Nanobody mutations against a Mesotoga DUF2283 protein

The target is a DUF2283 domain-containing protein from an unclassified Mesotoga, and the sequence used may represent just one domain. Its binding site spans several strands and nearby loops.

Target sequence: MKTTIDGYNIIYDDYSDVLYVKERGKISDRGKPFEDDFIILRRNSQTGETVGLTLIDFCKLYRSNYFNDKKLPSPFSIALIDKIASRLDRGK

Starting nanobody (VHH) sequence: QVQLVESGGGLVQPGGRLRLSCAASGFDIDGALIQWYRQSPGTERELVAAIYFATGSTDYGDSVKGRFTISRDNAKTTVYLEMNSLKPEDTATYYCSAHYEAEDYWGRGTQVTVSS

The two are predicted to dock like this:
């Protein structure tokens, strides 16, 4: 799936079960683990800005409510993740 | 632009060892599945090993399990294939690939030849 939600570019890779979320028009070149290796903050290494998320094993972990108790840094939230997951269920 | 550069191939005797490297640049490798494939003339490409770069989670083809080890170096954005107990059947061109944002990227390959 490739779409835009709330100004974010969204790519879901069903081969690898990885969800890619990035602010439109921003550059990311390295990731930084957030508490564990499944939630990766996408960063611009030149500015230090977090511009997105990479979520490893996304559908697997979403079905187990893995993300519900994560305190993601603003502006990222479970509400955004739920919105993305809803679009995937509709075959977007 | 995505670049994958393999190195470390060569000629080795049966029972020997080699370490292949795949240096990656031009993309956020922390979101990638990195794979080693190999191909001999007249055959299809064969998956040898895979690693999710961020988690370090690995998988191996049956023919190399127990002999080959895939690993990564976060600081160097590099993936390695440690090949031990090499056999003539391991002779092939070895390719590094990256699966990232639903696209596949390939290196040019490095030749490994196992011969007396």
């Amino acid at each position: 799936m490739k779409t835009t939600i709330d100004g974010y570019n969204i790519i879901y890779d069903d081969y690898s079960d990885v969800l890619y979320v990035k602010e439109r028009g921003k550059i990311s070149d390295r990731g930084k683990p957030f508490e564990d290796d499944f939630i990766i903050l996408r960063r611009n290494s030149q500015t230090g800005e977090t511009v997105g998320l990479t979520l490893i094993d996304f559908c697997k972990l979403y079905r187990s409510n893995y993300f519900n108790d994560k305190k993601l840094p603003s502006p990222f939230s479970i509400a955004l993740i739920d919105k993305i997951a809803s679009r995937l269920d509709r075959g977007k | 632009q995505v670049q994958l550069v393999e190195s470390g191939g060569g000629l080795v005797q049966p029972g020997g060892r080699l370490r292949l490297s795949c240096a990656a640049s031009g993309f956020d490798i922390d979101g990638a599945l990195i794979q080693w494939y190999r191909q001999s003339p007249g055959t299809e490409r064969e998956l040898v090993a895979a690693i999710y770069f961020a988690t370090g989670s690995t998988d191996y083809g049956d023919s190399v399990k127990g002999r080959f080890t895939i690993s990564r170096d976060n600081a160097k954005t590099t993936v390695y294939l440690e090949m031990n107990s090499l056999k003539p059947e391991d002779t092939a061109t070895y390719y590094c690939s990256a699966h990232y944002e639903a696209e596949d990227y390939w290196g040019r390959g490095t030749q490994v030849t196992v011969s007396s």

Residues are numbered sequentially along each chain, without an antibody numbering scheme. The target's strands contribute K2, I11, D13, V18, Y20, D29, R30, G31, I40, R42, T54 and I56 to the site, and its loops add Y15, S16, D37, F38 and D57.

Every structure here, and every gain, loss or tie, is a computational estimate rather than a measurement. Each variant carries one mutation in the binder and is compared with the baseline, the best design up to that point.

What does E101Y do in the binder's CDR3? It gives a large predicted loss. Binder E101 lies against target I11 and Y20, hydrogen bonds to Y20 through its backbone and forms a salt bridge with target R42. With tyrosine, the complex cannot be modelled reliably. Losing the negative charge and adding a bulky ring are both plausible causes.

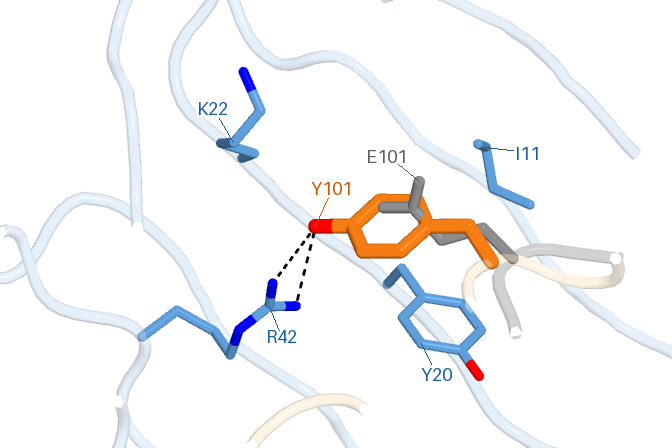
E101Y is shown with target I11, Y20, K22 and R42, with the old side chain in gray, the new one in orange and target residues in blue. Only one of the repeated predictions is pictured each time, with dashes for its possible hydrogen bonds; the description keeps to bonds found in a majority of the models.

How does Y100E, one position earlier, compare? It ranks far lower. Binder Y100 rests against target Y20 and hydrogen bonds to target R42. Glutamate still touches Y20 but loses that bond and makes no salt bridge in its place. In CDR1, binder D28 loses its hydrogen bond to the target G31 backbone, while framework N74 and T77 lose contact with target R30. A charged group may be a poor partner for the Y20 ring.

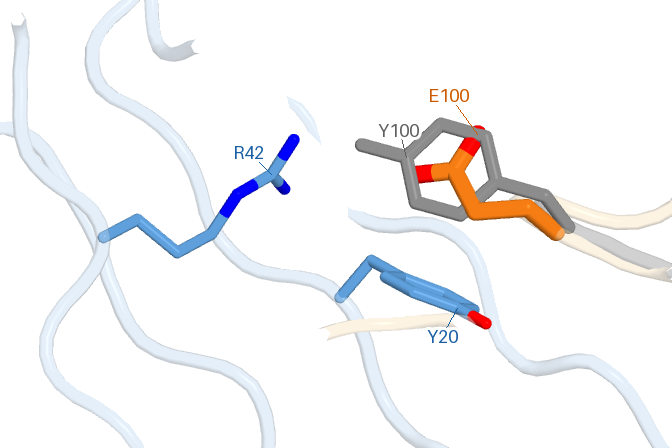
Y100E is shown beside target Y20 and R42.

What about Y100F, which removes only the hydroxyl? The ranking is about the same, so the baseline keeps tyrosine. Phenylalanine stays against target Y20 without the hydrogen bond to R42, and binder D28 gains a salt bridge with that arginine. The hydroxyl appears dispensable, although the new bridge could be compensating.

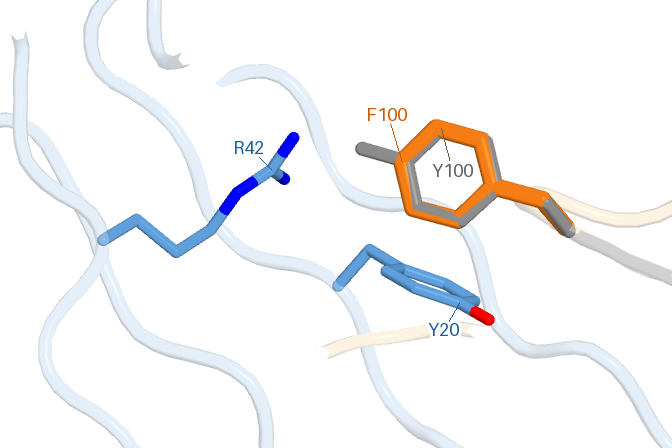
Target Y20 and R42 accompany this view of Y100F.

Moving to CDR1, what is the effect of D28G? This variant is predicted to bind much more weakly. Binder D28 contacts target D29 and R30 and hydrogen bonds to the backbone of target G31. With glycine, no dependable binding arrangement emerges. The mutation removes a hydrogen bond acceptor and probably loosens the loop as well.

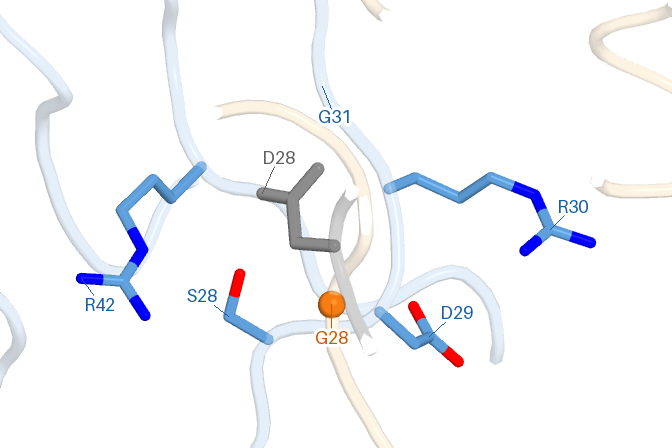
D28G is shown with target S28, D29, R30, G31 and R42.

How does Y100G fare in CDR3? It is computed to be highly unfavorable, and the nanobody's placement becomes uncertain. Glycine has no side chain to cover target Y20 or reach R42. Since phenylalanine is tolerated, the missing bulk or added flexibility is a likelier cause than the missing hydroxyl.

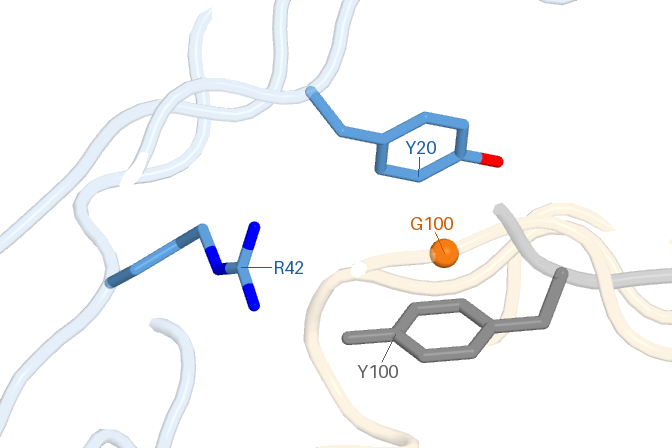
This close-up shows Y100G with target Y20 and R42.

What happens when D28K reverses a charge in CDR1? The variant ranks far lower, with no trustworthy model of the complex. Lysine cannot accept a hydrogen bond from the target G31 backbone as aspartate can. It would also bring positive charge near target R30 and R42, which may repel it.

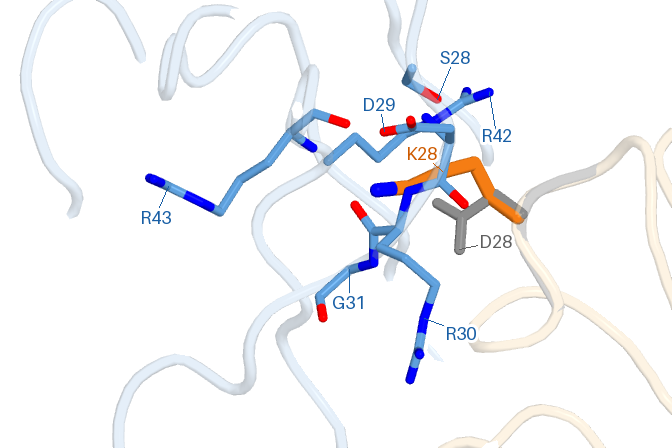
D28K is laid onto the baseline's pose, with target S28, D29, R30, G31, R42 and R43.

Where does Y100P rank? Far below the baseline, and its binding geometry is unresolved. Proline is largely nonpolar, but its small ring probably cannot cover target Y20 as tyrosine does. It also constrains the backbone right beside binder E101, whose own backbone bonds to Y20.

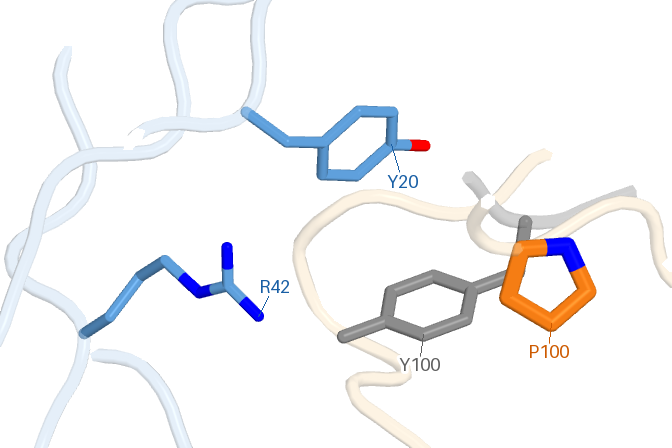
Y100P is overlaid on the baseline's pose beside target Y20 and R42.

What follows from A102E, further along CDR3? The result is a large predicted loss. Binder A102 sits against target D13 and hydrogen bonds to it through the backbone. The glutamate variant cannot be placed with confidence. A longer, acidic side chain may both crowd this spot and repel D13.

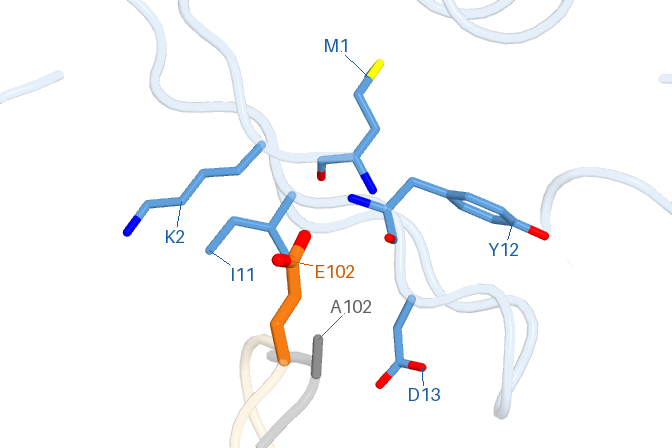
A102E is superimposed on the baseline's pose, with target M1, K2, I11, Y12 and D13.

How does the aliphatic side chain of Y100L compare? It is computed to be roughly neutral, and the baseline stands. Leucine keeps the contact with target Y20, though it cannot hydrogen bond to R42, and binder D28 loses its bond to the target G31 backbone. Together, the mutations at position 100 suggest that a sizable hydrophobic side chain matters and that it need not be aromatic.

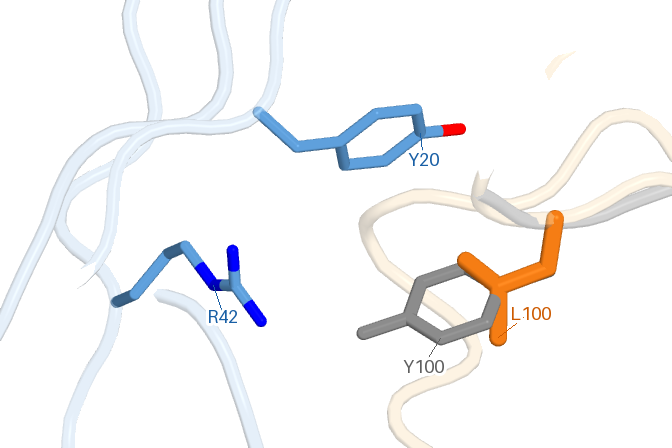
Y100L appears alongside target Y20 and R42.

What does G31L do in the binder's CDR1? It is computed to be strongly unfavorable, leaving no reliable bound structure. Binder G31 comes close enough for its backbone to hydrogen bond to target Y20. There may be no room for leucine, or the loop may need a backbone shape that glycine adopts more easily.

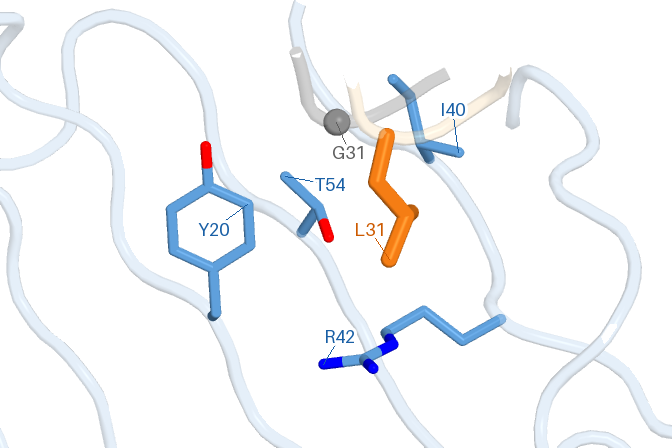
G31L is shown with target Y20, I40, R42 and T54.

How does F27G, also in CDR1, affect the design? It ranks lower. Both phenylalanine and glycine only graze target D29, so direct contact does not explain the result. Binder D28 trades its bond to the target G31 backbone for a hydrogen bond to target S28 and a salt bridge with R42. Binder T55 loses contact with target I56, and binder N74 loses its hydrogen bond to target R30. These shifts suggest that F27 supports the shape of the loop.

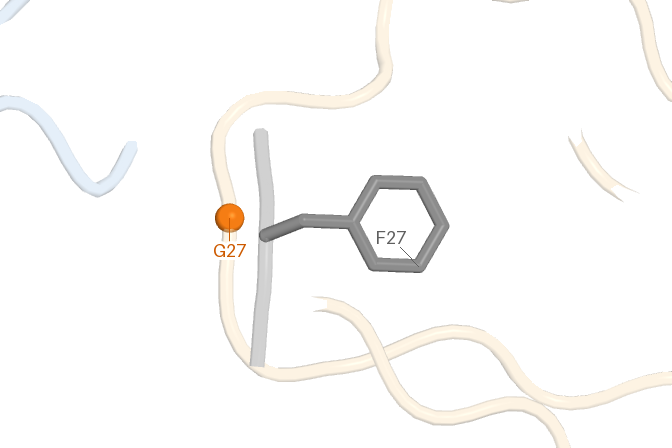
F27G is shown with no target residue close enough to be drawn.

What is the outcome of D28H? The nanobody is predicted to bind far more weakly, and its position on the target is uncertain. Histidine can form hydrogen bonds, but it is bulkier than aspartate and has no negative charge. It may be unable to reproduce the fit against target R30 and the G31 backbone.

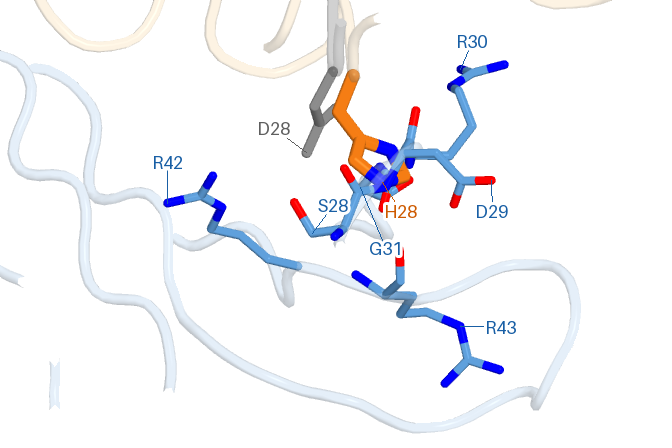
D28H is placed on the baseline's pose, with target S28, D29, R30, G31, R42 and R43.

Back in CDR3, how does E101I fare? It ranks much lower. Isoleucine preserves the contacts with target I11 and Y20, including the backbone hydrogen bond, but the salt bridge with R42 disappears. Binder Y100 also loses its bond to R42, while binder T55 and T77 lose contact with target I56 and R30, respectively. As tyrosine also ranks far lower here, the charge of E101 is probably important.

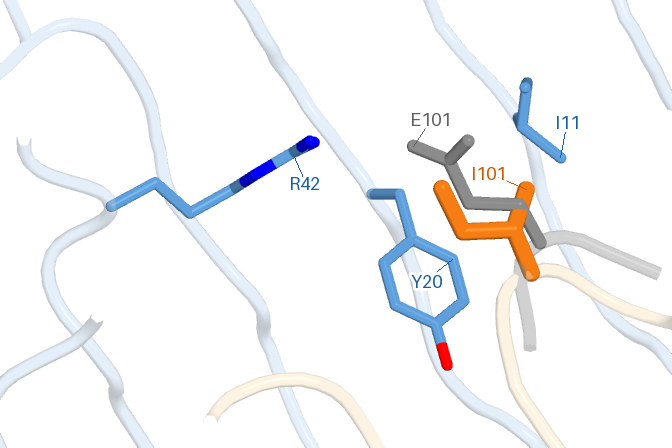
E101I is shown with target I11, Y20 and R42.

What does the amide side chain of D28Q bring? A large predicted loss, with no convincing model of binding. Glutamine could in principle accept a hydrogen bond from the target G31 backbone, but it is longer than aspartate and uncharged. All the replacements tried here remove the negative charge and alter the shape, so either property, or both, could matter.

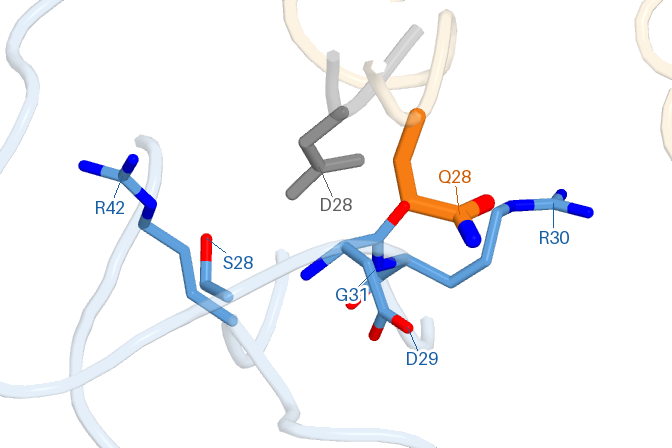
D28Q is laid over the baseline's pose, with target S28, D29, R30, G31 and R42.

In CDR2, what is the effect of Y52K? It ranks higher and becomes the new baseline. Binder Y52 hydrogen bonds to the backbone of target S16. Lysine keeps that bond and adds a salt bridge with target D57, the likely source of the gain. Binder A54 also gains contact with target I56. In CDR1, binder D28 leaves target D29, and binder D30 moves against target I40, losing its salt bridge with target R30 and its bond to the target G31 backbone.

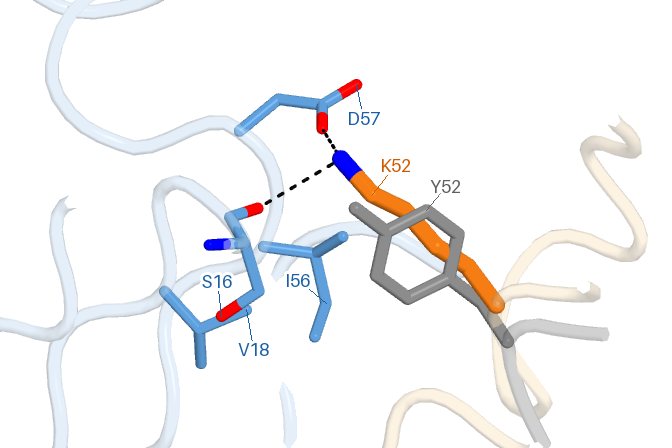
Y52K is shown with target S16, V18, I56 and D57.

With K52 in place, how does D30T compare? It brings a predicted gain and is carried forward. In this baseline, binder D30 touches the hydrophobic target I40 and has no salt bridge. Threonine lies against target G31 instead. The contacts alone do not settle why this helps, but removing an unpaired charge from beside a nonpolar surface is a reasonable explanation.

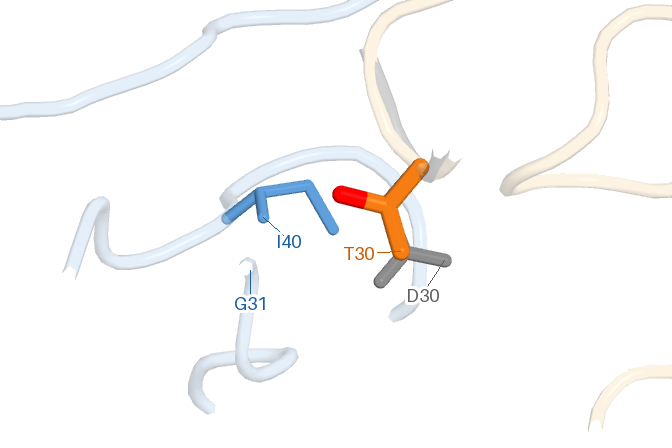
D30T appears with target G31 and I40.

What does L33M do on top of K52 and T30? The ranking is essentially unchanged, so leucine stays. Binder L33, in CDR1, touches target Y15 and S16, whereas methionine touches only Y15. Either hydrophobic side chain seems adequate beside that ring.

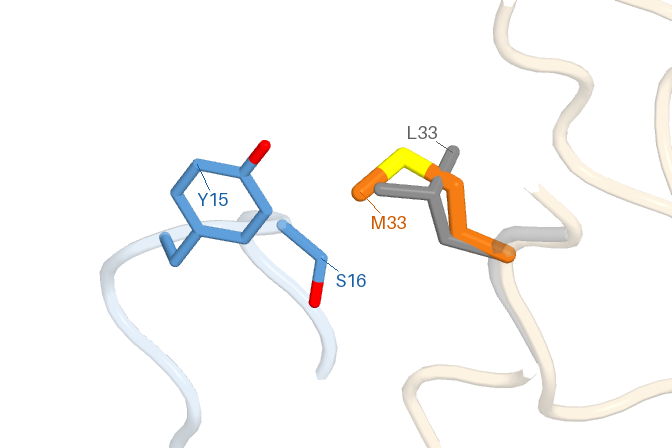
L33M is shown next to target Y15 and S16.

The best design overall combines Y52K and D30T. It ranks far higher than the starting nanobody, and its interface is predicted with confidence.

Final sequence: QVQLVESGGGLVQPGGRLRLSCAASGFDITGALIQWYRQSPGTERELVAAIKFATGSTDYGDSVKGRFTISRDNAKTTVYLEMNSLKPEDTATYYCSAHYEAEDYWGRGTQVTVSS

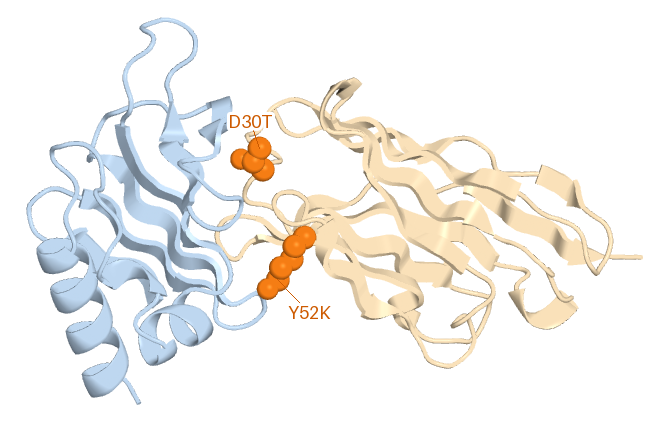
The final complex shows the target in pale blue, the binder in pale orange and the side chains that differ from the start as orange spheres.

The predictions favor a binder that engages target Y20 closely and pairs with the charges around it. In CDR3, that means an acidic E101 for target R42, a sizable hydrophobic residue at binder position 100 against Y20, and a small A102 beside target D13. In CDR1, they favor aspartate at 28, glycine at 31, the apparent support of F27, and leucine or methionine at 33. In CDR2, lysine at 52 suits target S16 and D57, and with it present, threonine is preferred to aspartate at binder position 30.

Other contacts in the final model are untested by mutation. Binder H99 meets target D13 and Y15, binder Q35 bonds to target Y15, and binder E103 pairs with target K2. Binder A54 and T55 lie against the hydrophobic patch formed by target F38, I40 and I56.

The predictions disfavor removing the negative charge at binder position 28 or 101, adding bulk at 31, and placing glutamate at 102. They also disfavor glycine at 27 and glutamate, glycine or proline at 100.